# A nanobody on the ribonuclease P protein: CDR loops against a helix and its neighbouring loops

The target is the ribonuclease P protein component from Xylella fastidiosa.

Target sequence: MNSCKRFPRSARICLRSEYYVAFEQGRRYSSVLLRLHHLPTSGPVRLGLVVSRRVDIRAVNRNRIKRALREVMRQIAYKLVPGDYVVVVRQTAKDVSNAELSVALLSLLRRIGALPLAPIDNAMLPFFERNCSRK

Starting binder, a nanobody, with both chains numbered sequentially as shown: QVQLQESGGGLEQPGGSLRLSCATSGVGYTVLLDGWYRQAPGKQRELVATFLKSGFTDYADFVEGRFTISRDNAKNTVYLQMNGLRPEDTAVYYCHAYMISRTTGRISDYWGQGTQVTVSS

A model of the two together, with the target as the first chain:
Amino acid sequence: MNSCKRFPRSARICLRSEYYVAFEQGRRYSSVLLRLHHLPTSGPVRLGLVVSRRVDIRAVNRNRIKRALREVMRQIAYKLVPGDYVVVVRQTAKDVSNAELSVALLSLLRRIGALPLAPIDNAMLPFFERNCSRK
Amino acid sequence: QVQLQESGGGLEQPGGSLRLSCATSGVGYTVLLDGWYRQAPGKQRELVATFLKSGFTDYADFVEGRFTISRDNAKNTVYLQMNGLRPEDTAVYYCHAYMISRTTGRISDYWGQGTQVTVSS
């Protein structure tokens, strides 16, 4: 069993056109902190993040939010329904902690049906490992 | 060690009220209460209400304003006030939390053992 998964750099959505396709054709679900678009595909899980200056003019805080959300996706992408995920961060998220941002994204992924709801007996939930070999 | 303890279930009449609570403890983990789910016999577990520590909430459509989720951060406890109970609310209600290991950063999730809510028909 491969218990170590990485979120590779190639799993980031880089093109504006790909964002627009997810916005127009993907399923959408909103919370008070985040809006999630999921375009199911047969390809790998990919992530796009939108954290505008309307959330916070300070780049350091926008980057904090991005890192927190990427870390969630890095840990759970192997369990997700394949496709493109675009997370639009709302203004309300400005001062929300990394831990609460993590829960907000996890809860949205479950509500949109991308992360399984099957009972989890805690001992069986697989996760990414930080100590994956670099070679 | 992490624990989720639900309480407050029981038998009620239609239109009645119950207050569920879920308290957590966890040595070595950051415990992030998510909210409440329910499972009726023969059905899949479904979301009832979620709560974020910052005060943001969300409810399933079937709640129709009858239930209120709230939190006491000092006690690490989340509550579900259930009013206007109906026979279709009969289910086992589960508390759910995310856990983040302080030593590894690994995310996991935990379900409580559940508390039975029964509304007579």

No binding experiment stands behind what follows: the structures and the effects on binding all come from a model's predictions.

## CDR1 and CDR2 near Val103 and Glu100

The first variant carried Tyr29Ser, in the binder's CDR1. Tyr29 had no lasting contact with the target. Think of Tyr29Ser as a large predicted upgrade to binding; it became the current lead. Ser29 touched nothing either, but the binder shifted its pose. Binder Asp34 now packed on target Val103, Tyr37 on Arg110 and Arg45 on Leu117, while Asp58 lost its salt bridge with Arg111. The direct contacts of residue 29 don't explain the gain; the smaller side chain may have let the loop settle differently.

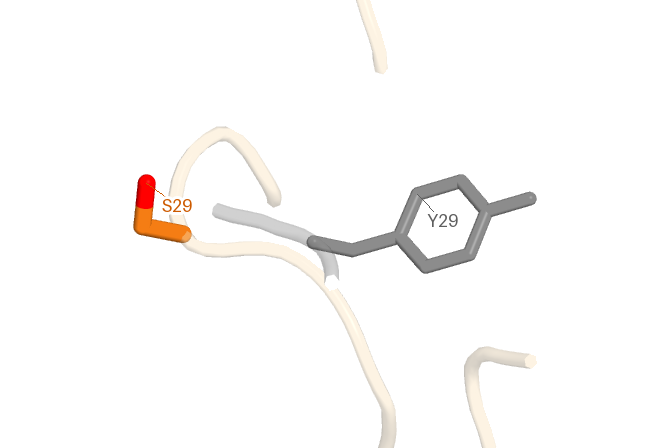
Close-up of Tyr29Ser, with the old side chain in gray and the new one in orange; the old binder is laid onto the new pose, and no target residue (these would be blue) is close enough to be drawn. Each close-up shows one of several predicted models, with close polar atoms joined by dashes; the text goes by what most predictions agree on, which may be fewer bonds.

The next variant carried Lys53Ser, in CDR2. The backbone of Lys53 hydrogen-bonded to target Glu100. The mutation seemed to hurt, with predicted binding plainly worse, so the lead stayed. Ser53 still hydrogen-bonded to Glu100 and packed on it, and Asp58 regained its salt bridge with Arg111, but Asp34 and Leu52 both came off Val103. Losing a positive charge opposite an acidic residue probably contributed.

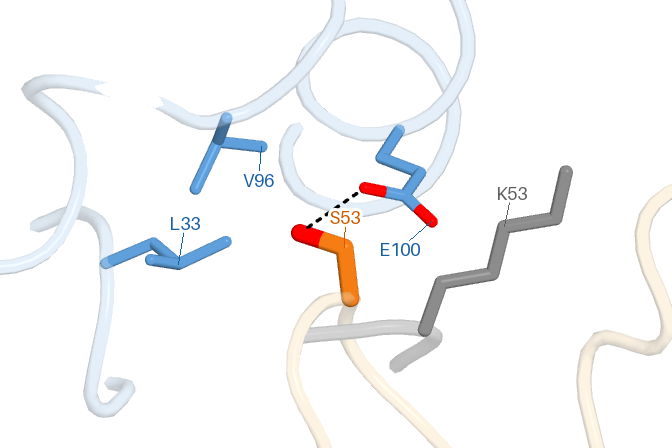
Close-up of Lys53Ser, the old binder laid onto the new pose, with target Leu33, Val96 and Glu100.

Leu32Ala, in CDR1, shortened a side chain that packed on target Ala99 and Val103. The verdict was essentially unchanged predicted binding, and the lead was kept. Ala32 held on to Val103 but gave up Ala99, which suggests that this edge of the contact contributed little.

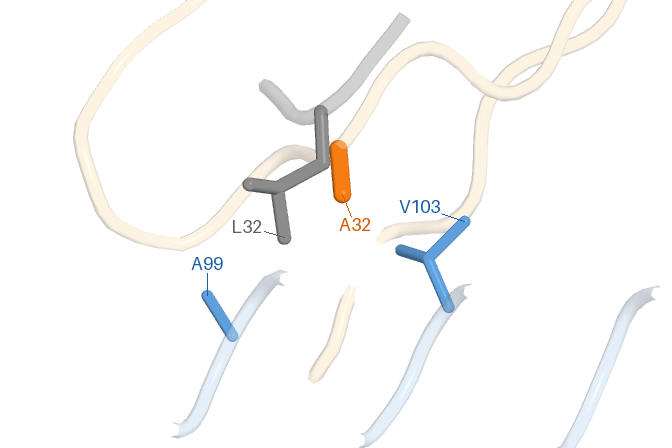
Close-up of Leu32Ala, with target Ala99 and Val103.

Leu52Pro, in CDR2, replaced a residue that packed on target Leu33 and Val103. The change was predicted to make the binder bind the target worse, and it was not carried forward. Pro52 kept no lasting contact, so the likely cost was the loss of greasy packing in this spot.

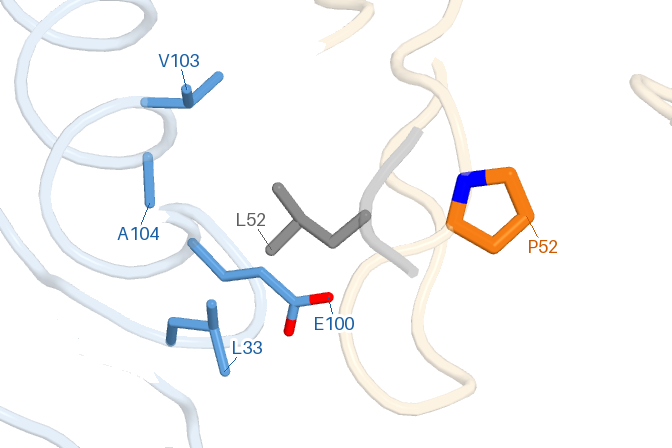
Close-up of Leu52Pro, with target Leu33, Glu100, Val103 and Ala104.

## CDR2 and CDR3 along the helix to Arg110 and Arg111

One variant combined Thr50Gln and Ser54Leu in CDR2 with Tyr98Asp in CDR3. Thr50 packed on target Ser107, Ser54 hydrogen-bonded to Glu100 through both backbone and side chain, and Tyr98 packed on Val103, Leu106 and Arg110 and hydrogen-bonded to Arg110. The interface was predicted to be far less stable, and the lead stood. The model no longer settled on one way of binding, so no new contacts can be read. Swapping an aromatic ring for a small charged group beside Val103 and Leu106 may have contributed, though the three mutations can't be separated.

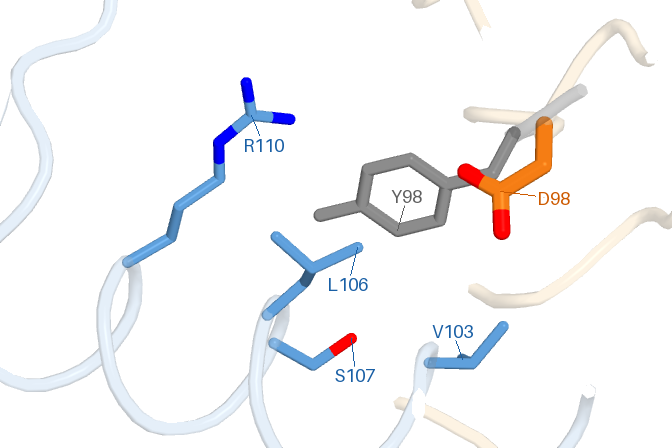
Close-up of Tyr98Asp, the variant laid onto the earlier design's pose, with target Val103, Leu106, Ser107 and Arg110.

Lys53Asn and Ser54Lys in CDR2 came together with Thr103Gln in CDR3. Lys53 and Ser54 both hydrogen-bonded to target Glu100; Thr103 touched nothing lastingly. In this binder the set sharply reduced predicted binding, and the lead was unchanged. The pose moved, none of the three new residues held the target, and Asp34 lost Val103 and Ser107 while Tyr37 lost Arg110. Losing the hold on Glu100 is a plausible cause; the lysine newly placed at 54 did not restore it.

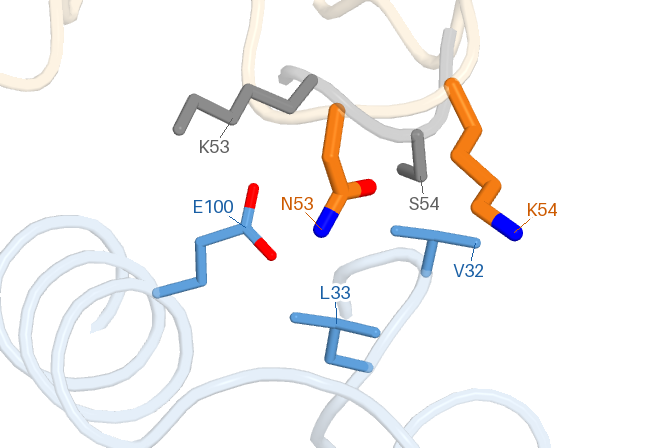
Close-up of Lys53Asn and Ser54Lys, the old binder laid onto the new pose, with target Val32, Leu33 and Glu100.

Thr50Ser and Asp58Ser both fell in CDR2. Thr50 packed on target Ser107, and Asp58 on Ser31 and Val32. Think of the pair as a severe predicted downgrade to binding, left out of the lead. The model gave no trustworthy pose. Asp58 was an acid close to the basic Arg111, so removing its charge may matter more than trimming Thr50, but the pair leaves that open.

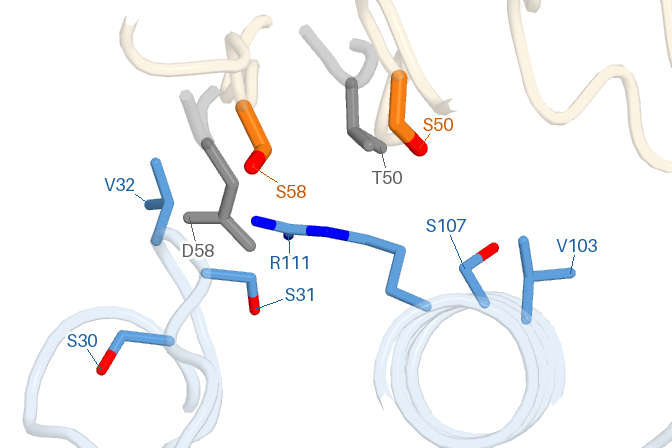
Close-up of Thr50Ser and Asp58Ser, with target Ser30, Ser31, Val32, Val103, Ser107 and Arg111.

Tyr59Ser, also in CDR2, changed a residue that only grazed target Arg111. The mutation seemed to hurt badly: predicted binding fell far below the lead, which remained in place. The pose became unreliable. So slight a contact doesn't explain so large a loss; the bulky ring may instead have helped support the loop.

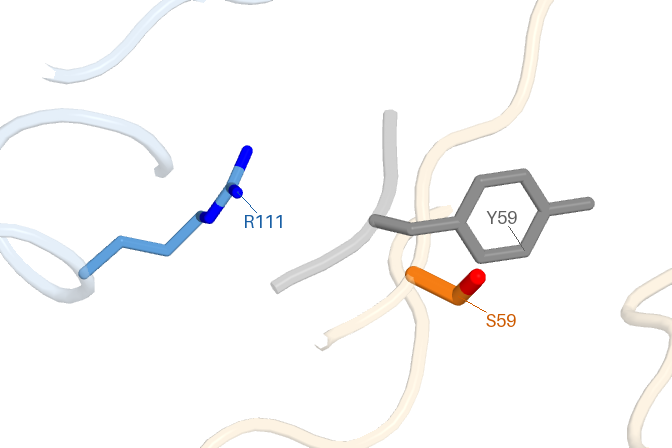
Close-up of Tyr59Ser, with target Arg111.

## The CDR2 tip and the far end of CDR3

Phe56Trp in CDR2 was paired with Gly105Asp in CDR3. Phe56 packed on target Val32, Leu33 and Thr92, and the backbone of Gly105 hydrogen-bonded to Gln75. The verdict was much reduced predicted binding, with no change of lead. Trp56 kept Val32 and Thr92 but lost Leu33; Asp105 kept the bond to Gln75 and also packed on Glu71; Asp34 left Val103. Placing one acid against another may have been unfavorable, although the share of each mutation is unknown.

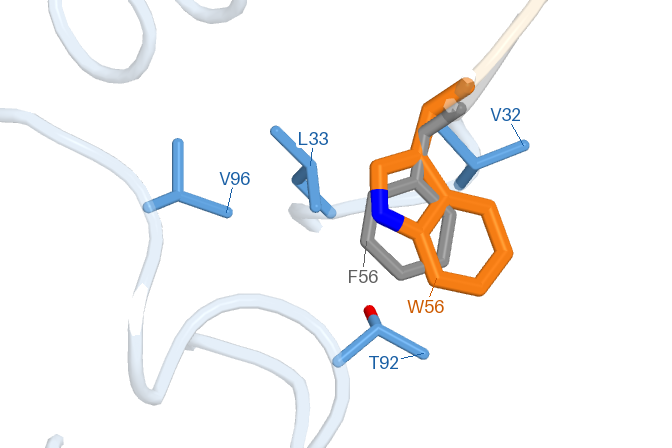
Close-up of Phe56Trp, with target Val32, Leu33, Thr92 and Val96.

Thr50Ser, Lys53Thr and Thr57Val changed three CDR2 residues at once. Thr50 packed on target Ser107, the backbone of Lys53 hydrogen-bonded to Glu100, and Thr57 brushed Val32. Together they were predicted to make the binder bind far worse, and none was kept. No dependable pose emerged. Loss of the lysine's charge near Glu100 is one possible reason among three changes.

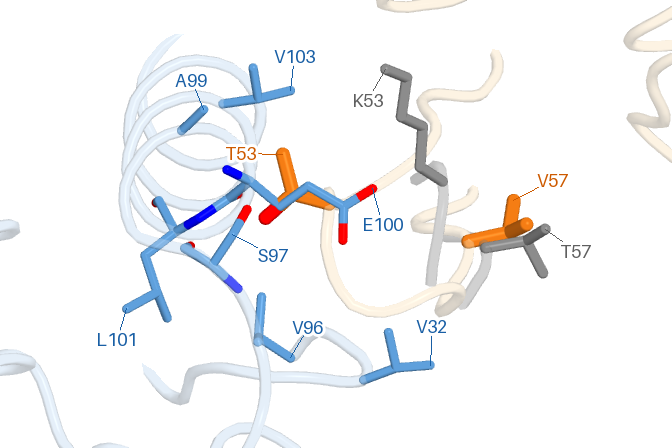
Close-up of Lys53Thr and Thr57Val, the variant laid onto the earlier design's pose, with target Val32, Val96, Ser97, Ala99, Glu100, Leu101 and Val103.

Leu52Arg in CDR2 was joined by Tyr98Ile and Thr104Ile in CDR3. Leu52 packed on target Leu33 and Val103; Tyr98 packed on Val103, Leu106 and Arg110 and hydrogen-bonded to Arg110; Thr104 lightly touched Glu129. The interface was predicted to be much less stable, so the lead held. Again no clear pose remained. A charged arginine is a poor replacement for leucine beside Leu33 and Val103, which may be part of the answer.

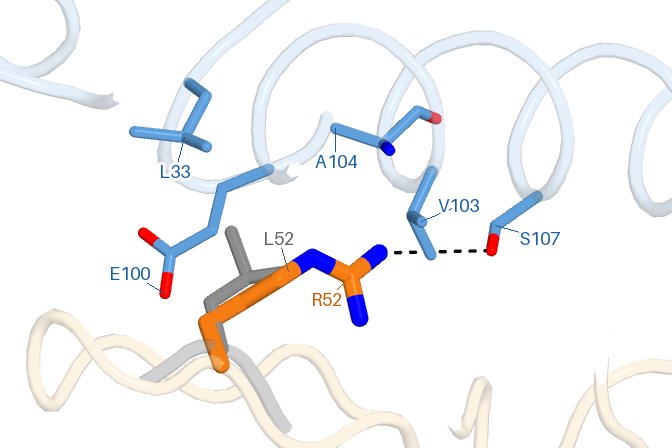
Close-up of Leu52Arg, with target Leu33, Glu100, Val103, Ala104 and Ser107.

## Aromatic and charged contacts of CDR2 and CDR3

Leu52Tyr in CDR2 came with Tyr98Trp and Asp109Glu in CDR3. Leu52 and Tyr98 made the contacts just described, and Asp109 formed a salt bridge with target Arg110. In this binder the trio plainly boosted predicted binding, and all three mutations entered the current lead. Tyr52 packed on Val32, Leu33, Glu100 and Ala104. Trp98 kept its packing but not the hydrogen bond, Glu109 kept the salt bridge, and Ile100 gained Ala99. The broader contact of Tyr52 is a likely contributor, though nothing isolates it.

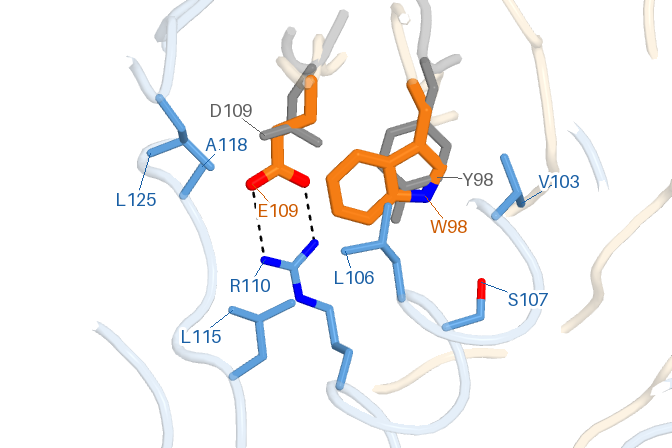
Close-up of Tyr98Trp and Asp109Glu, with target Val103, Leu106, Ser107, Arg110, Leu115, Ala118 and Leu125.

Thr57Val, in CDR2, was made alone on this new lead. Thr57 only skimmed target Val32. Think of it as a neutral mutation for predicted binding; the lead stayed as it was. Val57 skimmed Val32 in the same way, while Tyr52 added Val103. A similar-sized side chain at the margin of the interface probably had little to change.

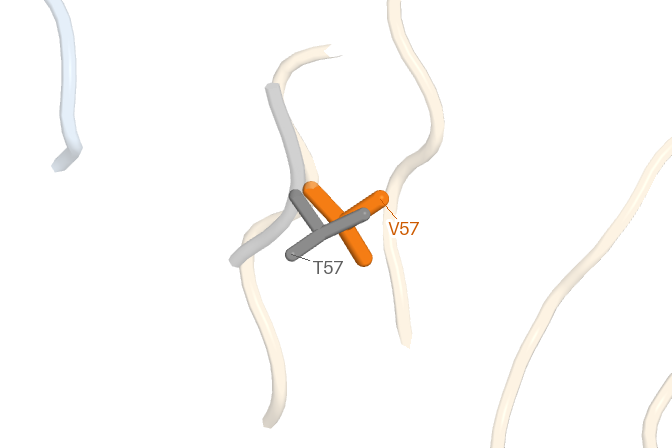
Close-up of Thr57Val, where no target residue is close enough to be drawn.

Tyr52Trp and Asp58Ser in CDR2 were combined with Trp98Asp in CDR3. Tyr52 packed on target Val32, Leu33, Glu100 and Ala104; Asp58 packed on Ser31 and Val32 and its side chain hydrogen-bonded to the backbone of Val32; Trp98 packed on Val103, Leu106 and Arg110. The changes seemed to hurt a great deal by prediction, and the lead was retained. The pose was lost. Removing a large aromatic group from the greasy surface around Val103 and Leu106 may have weighed heavily, but the set doesn't assign blame.

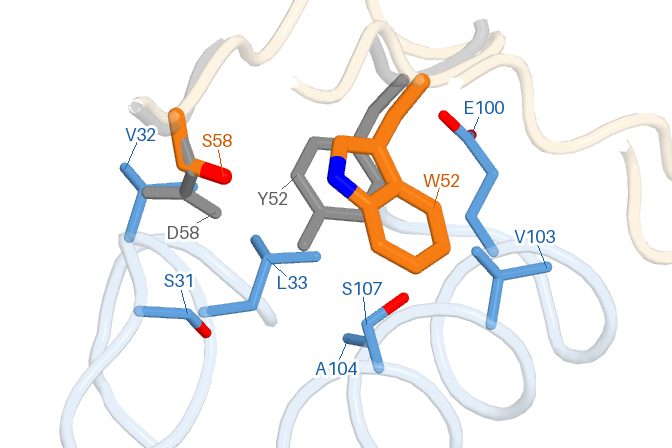
Close-up of Tyr52Trp and Asp58Ser, the variant laid onto the earlier design's pose, with target Ser31, Val32, Leu33, Glu100, Val103, Ala104 and Ser107.

Ser54Glu in CDR2 accompanied Gly105Ser and Ile107Glu in CDR3. Ser54 hydrogen-bonded to target Glu100, the backbone of Gly105 to Gln75, and Ile107 packed on Val72, Gln75 and Leu106 with a backbone hydrogen bond to Gln75. The verdict was reduced predicted binding, and the lead did not change. Glu54 and Ser105 held nothing lastingly. Glu107 moved to Ala99 and Phe128, with a backbone-to-backbone bond to Phe127, while Lys53, Trp98 and Ile100 each lost contacts. An added acid near Glu100 may have been repelled.

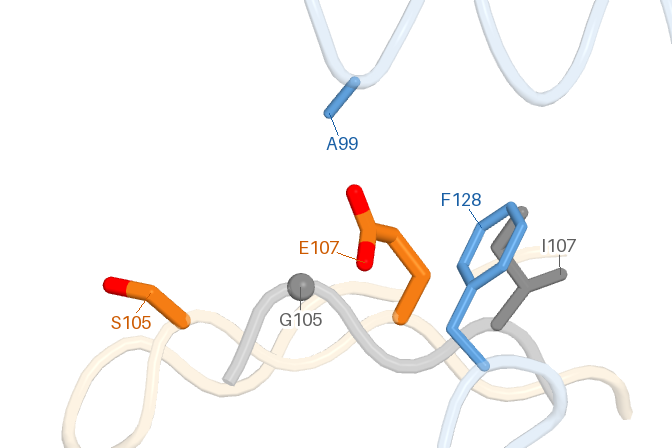
Close-up of Gly105Ser and Ile107Glu, the old binder laid onto the new pose, with target Ala99 and Phe128.

Lys53His returned to CDR2. Lys53 packed on target Glu100 and hydrogen-bonded to it through its backbone. The change was predicted to make the binder bind about as well as before, so the lead was not replaced. His53 kept both contacts. Histidine is polar and can carry a positive charge, which may be why it substituted acceptably beside an acid.

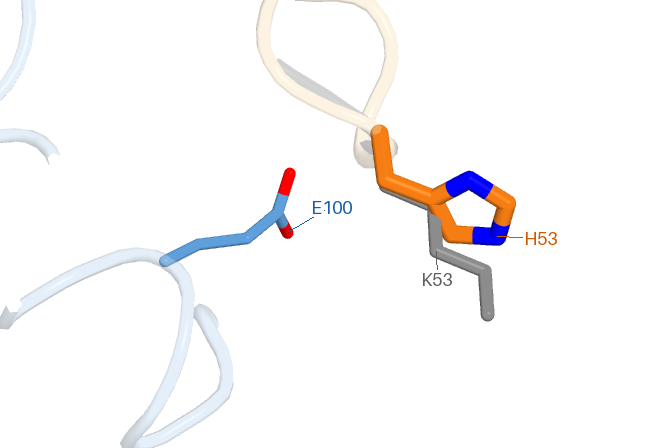
Close-up of Lys53His, with target Glu100.

## CDR1, CDR2 and CDR3 around Val103

Asp34Glu, in CDR1, altered a residue that packed on target Val103. The interface was predicted to be plainly more stable, and Glu34 joined the current lead. Glu34 itself held no lasting contact. The pose shifted: the binder's own Leu33 and Ile107 now packed on Val103, while Tyr37 and Trp98 left Arg110 and Ile100 left Ala99. Greasy side chains taking the place of an acid against valine may account for the gain.

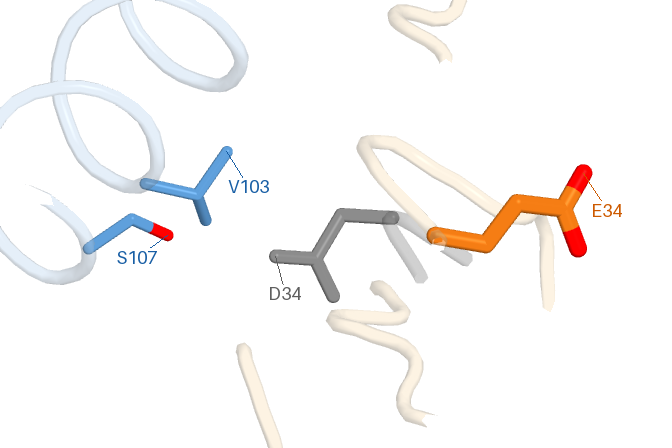
Close-up of Asp34Glu, with target Val103 and Ser107.

Phe56Gly in CDR2 was paired with Trp98Phe in CDR3. Phe56 packed on target Val32, Leu33 and Thr92, and Trp98 on Val103 and Leu106. In this binder the pair plainly boosted predicted binding, and both mutations were adopted. Gly56 merely brushed Val32, but Phe98 kept its contacts and added Leu125. Arg45 gained Ile120, Lys53 packed on Glu100, and Asp58 regained its salt bridge with Arg111. The hydrogen bonds from Lys53 and Ser54 to Glu100 disappeared. The extra contacts may have outweighed those losses; the pair can't be split.

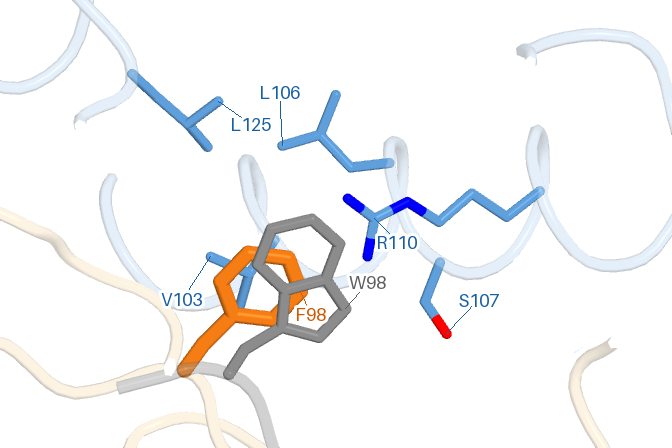
Close-up of Trp98Phe, with target Val103, Leu106, Ser107, Arg110 and Leu125.

That last variant was the best overall, predicted to bind far better than the start. It carries Ser29, Glu34, Tyr52, Gly56, Phe98 and Glu109.

Final binder sequence: QVQLQESGGGLEQPGGSLRLSCATSGVGSTVLLEGWYRQAPGKQRELVATFYKSGGTDYADFVEGRFTISRDNAKNTVYLQMNGLRPEDTAVYYCHAFMISRTTGRISEYWGQGTQVTVSS

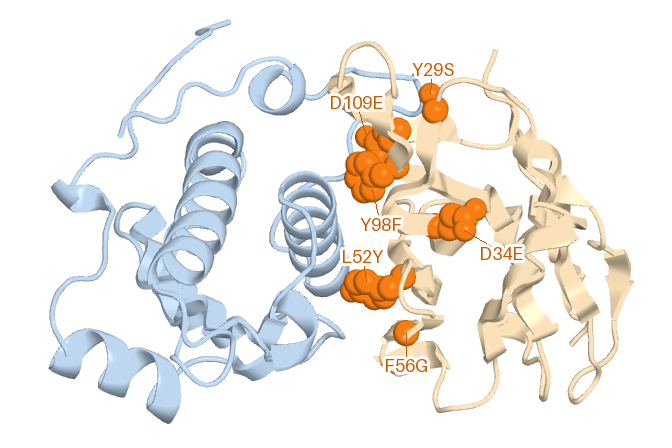
The whole final complex, with the target in pale blue, the binder in pale orange and the side chains that differ from the start as orange spheres.

## What this target wants from a binder

The predictions favor a greasy, largely aromatic center flanked by matched charges. Position 98 meets target Val103 and Leu106 and did best with Tyr, Trp or Phe; sets with Asp or Ile there failed. Position 52 favors a side chain that packs near Leu33: proline alone hurt, and Tyr arrived in a successful set, but Trp came in a failed one. Ile107 also belongs to this greasy contact.

Around it, an acid at 109 suits Arg110, and Asp58 suits Arg111. Lys or His at 53 suits Glu100, whereas Ser alone was worse. Replacements at 50 and 54 appeared only in losing sets, so caution there is sensible but unproven.

Contacts aren't everything. Ser29 and Glu34 each helped on their own without touching the target lastingly, and Tyr59 mattered despite touching it only slightly. Ala32 and Val57 were tolerated. Gly56 was accepted alongside Phe98, so bulk at 56 seems unnecessary. Above all, the predictions advise against putting charge into the greasy center or acids beside Glu71 and Glu100, though those warnings rest on combined mutations.